User: A glutamine in a strand of the target, a DUF4397 domain-containing protein from Lacibacter, meets this nanobody's CDR3 through both hydrogen bonds and packing. What surrounds it?

Target: MNRTSMKKDRKQLLQLFLLLGVVSSLFYSCKKDMVRGAQMQVHVVNASVGSGSIELLQNLRSIGSFSYLTGLSANAAYRNVDSGFNDYRLRLSNTELAKWFFTNTSGRYSFFICDTATSSKLKYFFLEDAFDTTGLGKQSKIRLVHTSPDADVLELLTTKPSNLLEDSVLVSERAYDGNATATELATTSTFQNFYADTTVFIKLRKKTSGAILKQYQLQFTKGAVYSILVKGYAAKTDADSLSLSVIKHN

Starting nanobody: QVQLQESGGGLVQAGGSLRLSCAASGITISDYVVAWYRQTPGKQRERIAIILNSGITAYVDSVKGRFTISRDDAKNTMYLQMNSLIPEDTAVYYCNLGSTSTSSGDIFWGRGTQVTVSS

A model of the two together, with the target as the first chain:
Amino acid sequence: MNRTSMKKDRKQLLQLFLLLGVVSSLFYSCKKDMVRGAQMQVHVVNASVGSGSIELLQNLRSIGSFSYLTGLSANAAYRNVDSGFNDYRLRLSNTELAKWFFTNTSGRYSFFICDTATSSKLKYFFLEDAFDTTGLGKQSKIRLVHTSPDADVLELLTTKPSNLLEDSVLVSERAYDGNATATELATTSTFQNFYADTTVFIKLRKKTSGAILKQYQLQFTKGAVYSILVKGYAAKTDADSLSLSVIKHN
Amino acid sequence: QVQLQESGGGLVQAGGSLRLSCAASGITISDYVVAWYRQTPGKQRERIAIILNSGITAYVDSVKGRFTISRDDAKNTMYLQMNSLIPEDTAVYYCNLGSTSTSSGDIFWGRGTQVTVSS
């Protein structure tokens, strides 16, 4: 047996063990940093008419419980949660209404819950709250979010501040977002520049008939970003009827 | 139940006058913007006159100086005085209430009344 050959083999084996140890250490550190560093901000909106308090869970950890009309106040209430690939669940009184996996990048999101709070009807979706307020000057930003299950395809109109008899189309077609595809939700999430610090009339128009369903006298603050939320049921005539809410994001 | 009922339409010769009335029941008009619309066959309904609950009025150019919108909140009634009528004024005329509320978005329409202006 050659003694020189045995020394060479031991040296190569030691180098291999050192290399494997270094690779394993780098791999472990990378995974740990990715998990701990990845977060997003979420504002939760419960537009599920007549629901009780719905619990949202991420990886079986409660994000919170949200009664009907939570998140529809004038100001968004963002909370920090994990971003990336997560297990999500919705529960009502220990009954699981939904379970899904979903991936969000880091950033800001609004999470909407709508329709009847049953496993067969409940709808839910994220919108990215991606807005840049630099350079807005005297303008606001708005978007339309459609959470009314029976209101059909809607248009959003505004009066011009200079001429109350002239309407402009802000959104020419918005279907119920509870059934929207990812591509349609990306369109819904987009904010547009709008009037600020002046009174306008905001109108909901049914696309198919041209009927004006609702009209609101509103004013938006310069530099502010809003979601105009359609909620309720067009068929109802009580407090659960078709209506708007205005959510301020900043 | 809310109802808006127009009256005062009909046939009139060019140069004549009509006064349209719209009586509201089941609602108090004082909290609403009052408007008159008109529609010819095959066209979209056009808003031609508006009066705010403050009393501020506005008109489209084609009727300005000839038509006068008014409201009598005590009688829960709105009006459109139409003078110097021309054949192009022939249409179905609708009264309309639009909410001024930031929380209520209610809109109400009348059933419409025909105005026909003969040459």

Reply: That is the target's Gln215, numbering sequentially along each chain rather than by an antibody scheme. CDR3 runs along its strand, while CDR2 and the binder's framework Arg47 meet a target loop bearing Leu164 and Leu165. Every structure and shift in binding described here is computed, not measured.

User: Does changing the binder's Asp106 to Gly weaken or strengthen its grip?

Reply: It weakens the predicted grip greatly. Asp106, in CDR3, forms a salt bridge with the target's Lys214, and the mutant has no reliable bound pose. Losing the charge pair and loosening the loop may both contribute. The starting design remains the parent, the best so far.

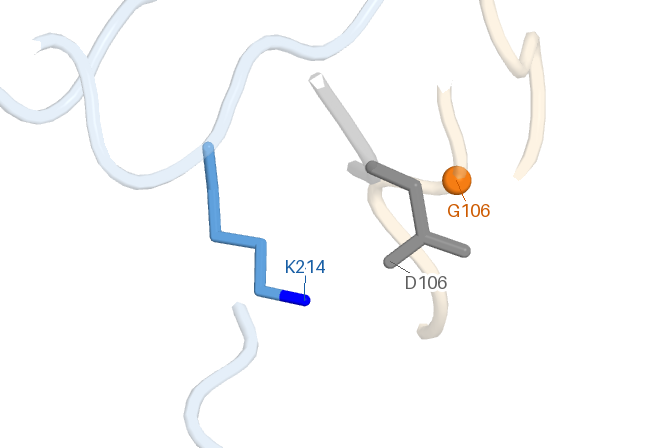
Asp106 to Gly, with the old side chain gray, the new residue orange and the target's Lys214 blue. These views use one predicted model apiece and draw its polar contacts as dashes; only those that persist from model to model count as bonds in the text.

User: Claim: Thr100 to Phe with Asp106 to Glu makes a better binder than the parent. Agree or disagree?

Reply: Disagree; it is predicted to bind far worse. In the parent's CDR3, Thr100 grazes the target's Gln217 and Asp106 pairs with its Lys214, but the mutant cannot be placed with confidence. The bulky ring, the longer acid or both could be responsible.

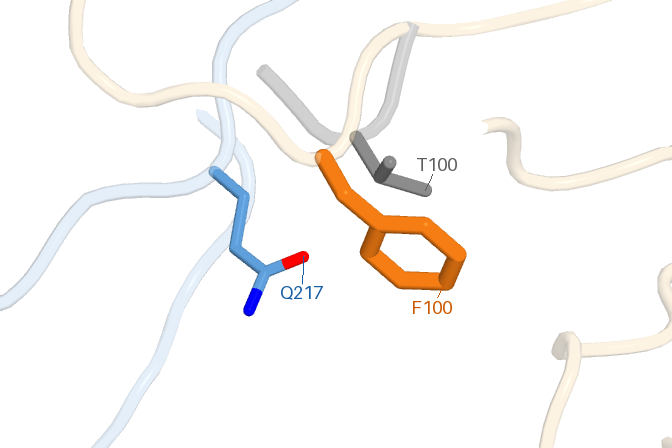
Thr100 to Phe beside the target's Gln217.

User: Is Tyr59 to Met favourable or unfavourable for binding?

Reply: Favourable, by prediction. This CDR2 position only brushes the target's Leu165, whether it holds the aromatic ring or the flexible methionine, so the contacts do not explain the gain. Met59 is carried forward.

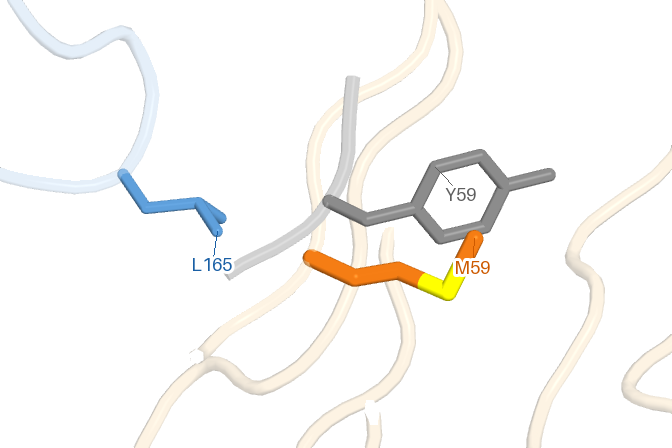
Tyr59 to Met near the target's Leu165.

User: Does Gly105 to Ser loosen or tighten the hold?

Reply: It loosens the modelled hold sharply. Gly105, in CDR3, makes a backbone-to-backbone hydrogen bond with the target's Gln215, and with serine no convincing complex emerges. There may be no room for a side chain, or the loop may need backbone angles that glycine adopts most easily.

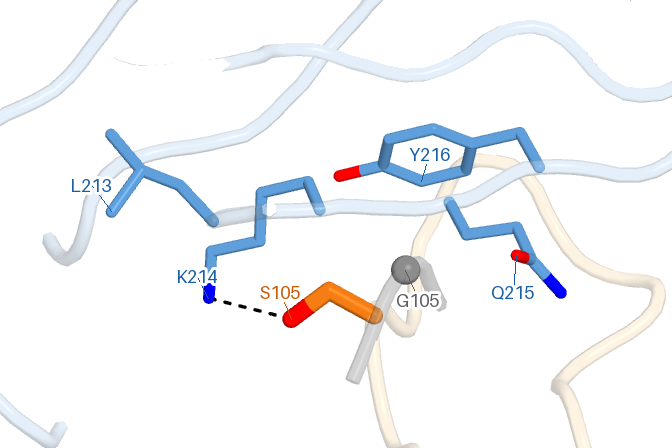
Gly105 to Ser against the target's Leu213, Lys214, Gln215 and Tyr216.

User: Suppose I claim that Thr100 to Ala beats the parent. Do you agree?

Reply: I agree; it is predicted to bind far better. Both residues pack against the target's Gln217, and the binder's Gly98 gains a backbone hydrogen bond to the target's Gln215. Trimming the branched side chain plausibly lets CDR3 settle against the strand. This mutant becomes the parent.

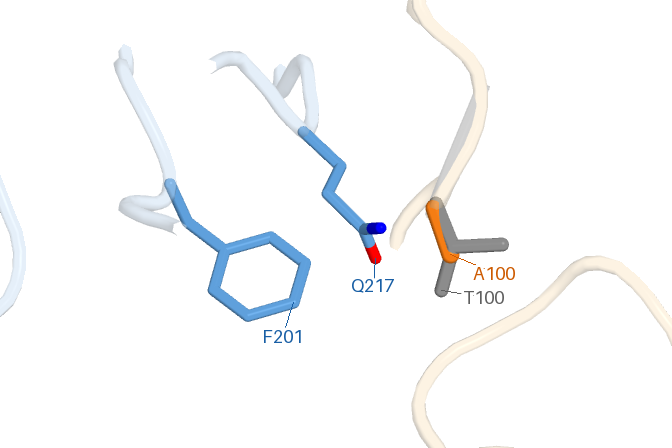
Thr100 to Ala with the target's Phe201 and Gln217.

User: State whether Ile50 to Arg is favourable or unfavourable.

Reply: Strongly unfavourable in the predictions. Ile50, in CDR2, rests against the target's Leu164 and Leu165, whereas the mutant finds no dependable pose. A long, charged side chain probably suits these greasy leucines poorly, so Ile50 stays.

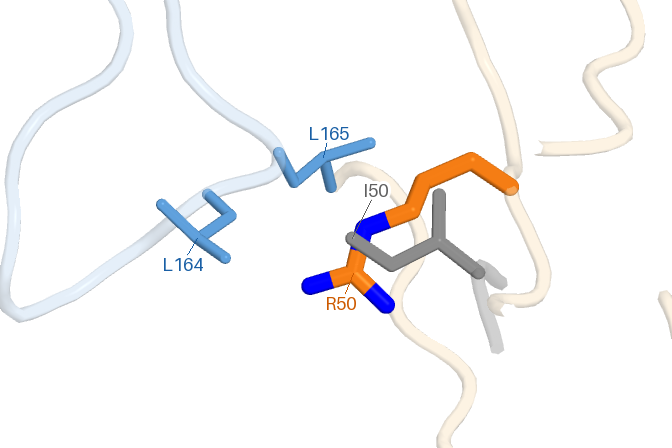
Ile50 to Arg beside the target's Leu164 and Leu165.

User: Do Ala58 to Ser and Ser101 to Ala together weaken or strengthen the grip?

Reply: They weaken the computed grip greatly. In CDR2, residue 58 still lies against the target's Leu165, and in CDR3, residue 101 keeps its backbone pairing with the target's Gln217. However, the binder's Gly98 loses its hydrogen bond to the strand. One change adds a hydroxyl beside a leucine and the other removes one from the loop; neither can be blamed alone.

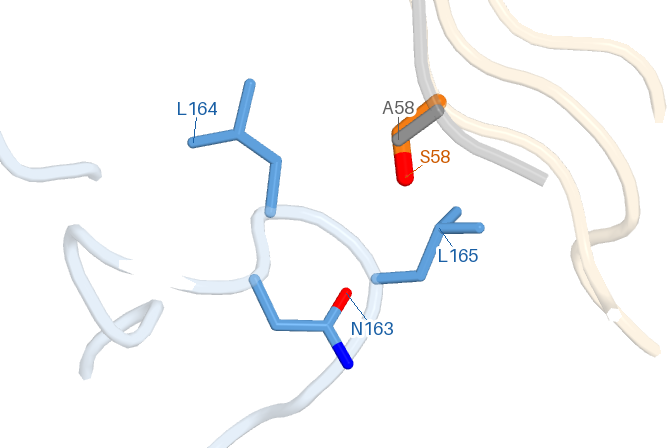
Ala58 to Ser with the target's Asn163, Leu164 and Leu165.

User: Claim: Thr102 to Lys with Ser103 to Asp improves on the parent. Agree or disagree?

Reply: Agree; it is expected to bind better. In CDR3, Thr102 packs against the target's Leu218, while Lys102 instead makes a backbone-to-backbone hydrogen bond with the target's Gln217. Binder residue 103 only skims the target's Tyr216 either way. Longer pairing with the strand may explain the gain, though neither change is tested alone. Both join the parent.

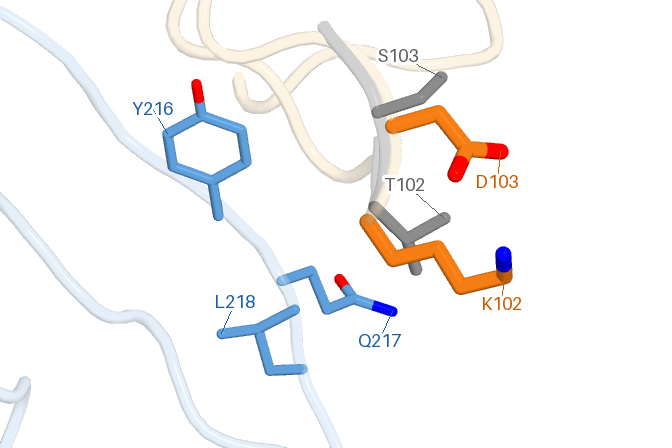
Thr102 to Lys and Ser103 to Asp along the target's Tyr216, Gln217 and Leu218.

User: Would Gly105 to Leu be favourable or unfavourable?

Reply: Highly unfavourable for predicted binding. The parent's glycine pairs with the backbone of the target's Gln215, but the mutant has no trustworthy placement. A hydrophobic side chain thus fares like polar serine, which suggests a problem of space or backbone shape.

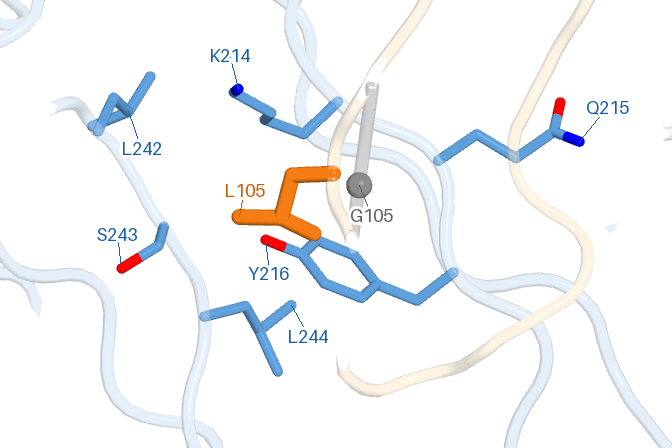
Gly105 to Leu, laid onto the parent's pose, with the target's Lys214 to Tyr216 and Leu242 to Leu244.

User: Does Asp31 to Asn weaken or strengthen the grip?

Reply: Neither; the predicted grip is essentially unchanged. This CDR1 position makes no lasting contact with the target as an acid or an amide, which probably explains why its charge matters little. The parent keeps Asp31.

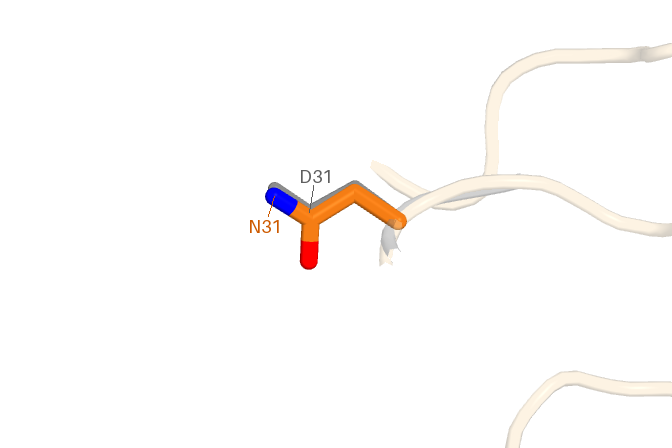
Asp31 to Asn, with no target residue near enough to draw.

User: Would you agree that Ser101 to Thr gives a better binder?

Reply: No; it is modelled as about equal. The backbone hydrogen bond with the target's Gln217 persists. Threonine keeps the hydroxyl and adds a methyl group that seems to be tolerated. Ser101 stays.

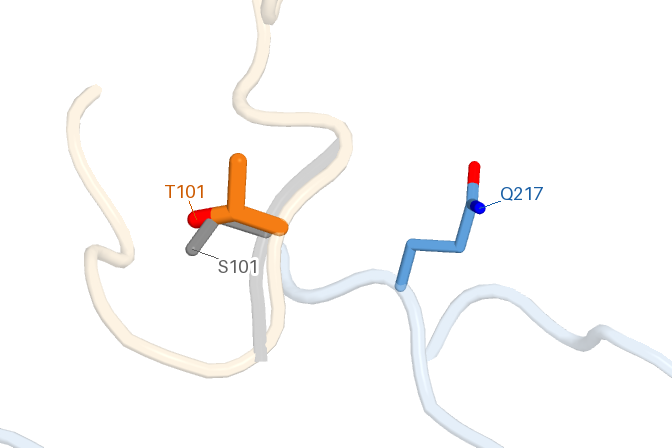
Ser101 to Thr beside the target's Gln217.

User: State whether Met59 to Thr is favourable or unfavourable.

Reply: Neither; it looks neutral in the predictions. Both residues touch the target's Leu165 only lightly. The binder's Arg47 gains a hydrogen bond to the backbone of the target's Leu164, without evident benefit, and Met59 is retained.

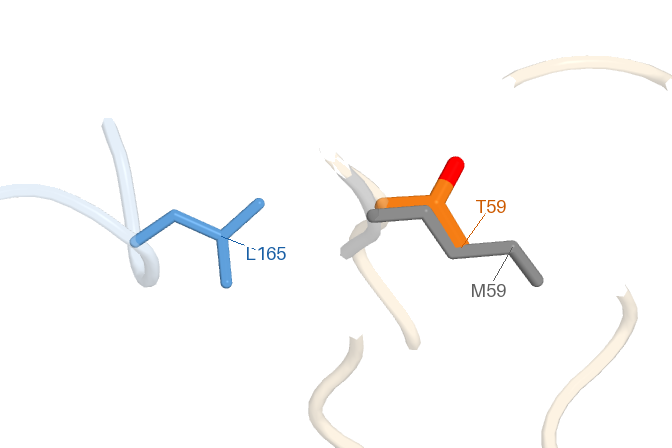
Met59 to Thr near the target's Leu165.

User: Is the grip weaker or stronger with Gly105 to Asn?

Reply: Much weaker, as computed. Where glycine bonds to the backbone of the target's Gln215, asparagine leaves the pose uncertain. Asparagine often tolerates glycine-like backbone angles, so crowding may be the likelier explanation for serine, leucine and asparagine alike.

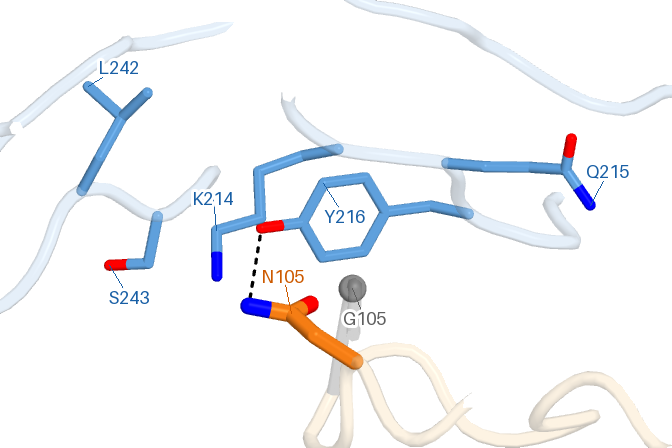
Gly105 to Asn among the target's Lys214, Gln215, Tyr216, Leu242 and Ser243.

User: Claim: the Ser101 to Asp mutant binds better than the parent. Agree or disagree?

Reply: Disagree; its predicted binding is far worse. Backbone pairing with the target's Gln217 survives, but the binder's Gly98 loses its hydrogen bond to the target's Gln215. Since threonine is tolerated here, the charge may unsettle CDR3 indirectly.

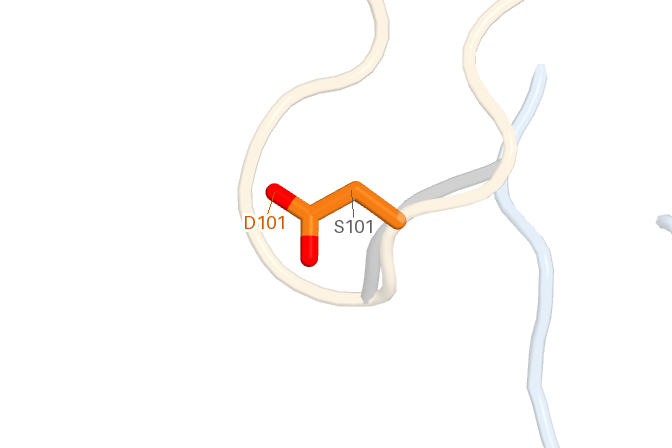
Ser101 to Asp, with no target residue close enough to show.

User: Are Ser54 to Thr and Ile107 to Val together favourable or unfavourable?

Reply: Unfavourable, by prediction. Residue 54, in CDR2, has no persistent target contact in either form. In CDR3, Ile107 packs against the target's Ile212, Lys214 and Gln215; valine keeps these and adds its Leu213. The smaller side chain might fill the space less well, but the contacts do not explain the loss or separate the changes.

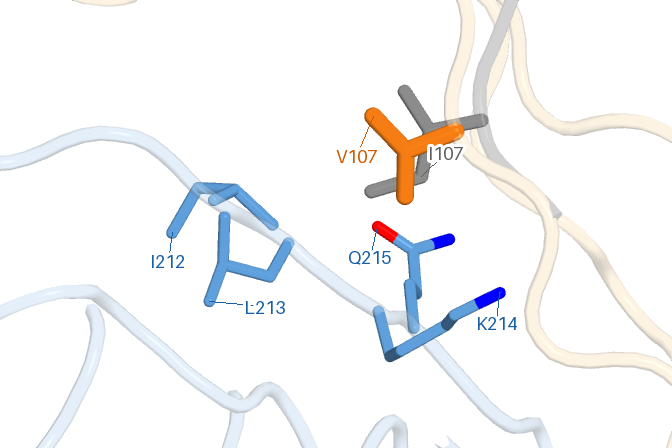
Ile107 to Val against the target's Ile212, Leu213, Lys214 and Gln215.

User: Which design comes out best overall?

Reply: The one carrying Tyr59 to Met, Thr100 to Ala, Thr102 to Lys and Ser103 to Asp. It is predicted to bind far better than the start, with a confidently modelled interface.

Final nanobody: QVQLQESGGGLVQAGGSLRLSCAASGITISDYVVAWYRQTPGKQRERIAIILNSGITAMVDSVKGRFTISRDDAKNTMYLQMNSLIPEDTAVYYCNLGSASKDSGDIFWGRGTQVTVSS

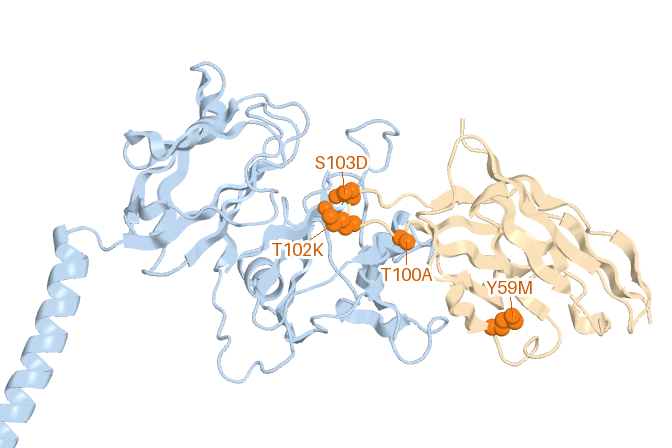
The final complex, with the target pale blue, the binder pale orange and the side chains that differ from the start as orange spheres.

User: What does this target want from a binder?

Reply: The predictions favour a CDR3 whose backbone lies along the target's strand, with Gly98, Ser99 and Gly105 bonding to the target's Gln215, and Ser101 and Lys102 to its Gln217. In that loop they favour glycine at 105, a small alanine at 100 and serine or threonine at 101, with Asp106 facing the target's Lys214 and Ile107 packing alongside.

The favoured binder also keeps hydrophobic Val33, Ile50, Leu52 and Ala58 over the target's Leu164, Leu165 and Phe201, and Arg47 paired with the target's Asp167, though of these binder residues only Ile50 is changed alone. At position 59, methionine and threonine do about equally well.

The predictions argue against a side chain at 105, arginine at 50, aspartate at 101 and glycine at 106. Phe100 with Glu106, Ser58 with Ala101, and Thr54 with Val107 are disfavoured as pairs, with the share of each change unknown.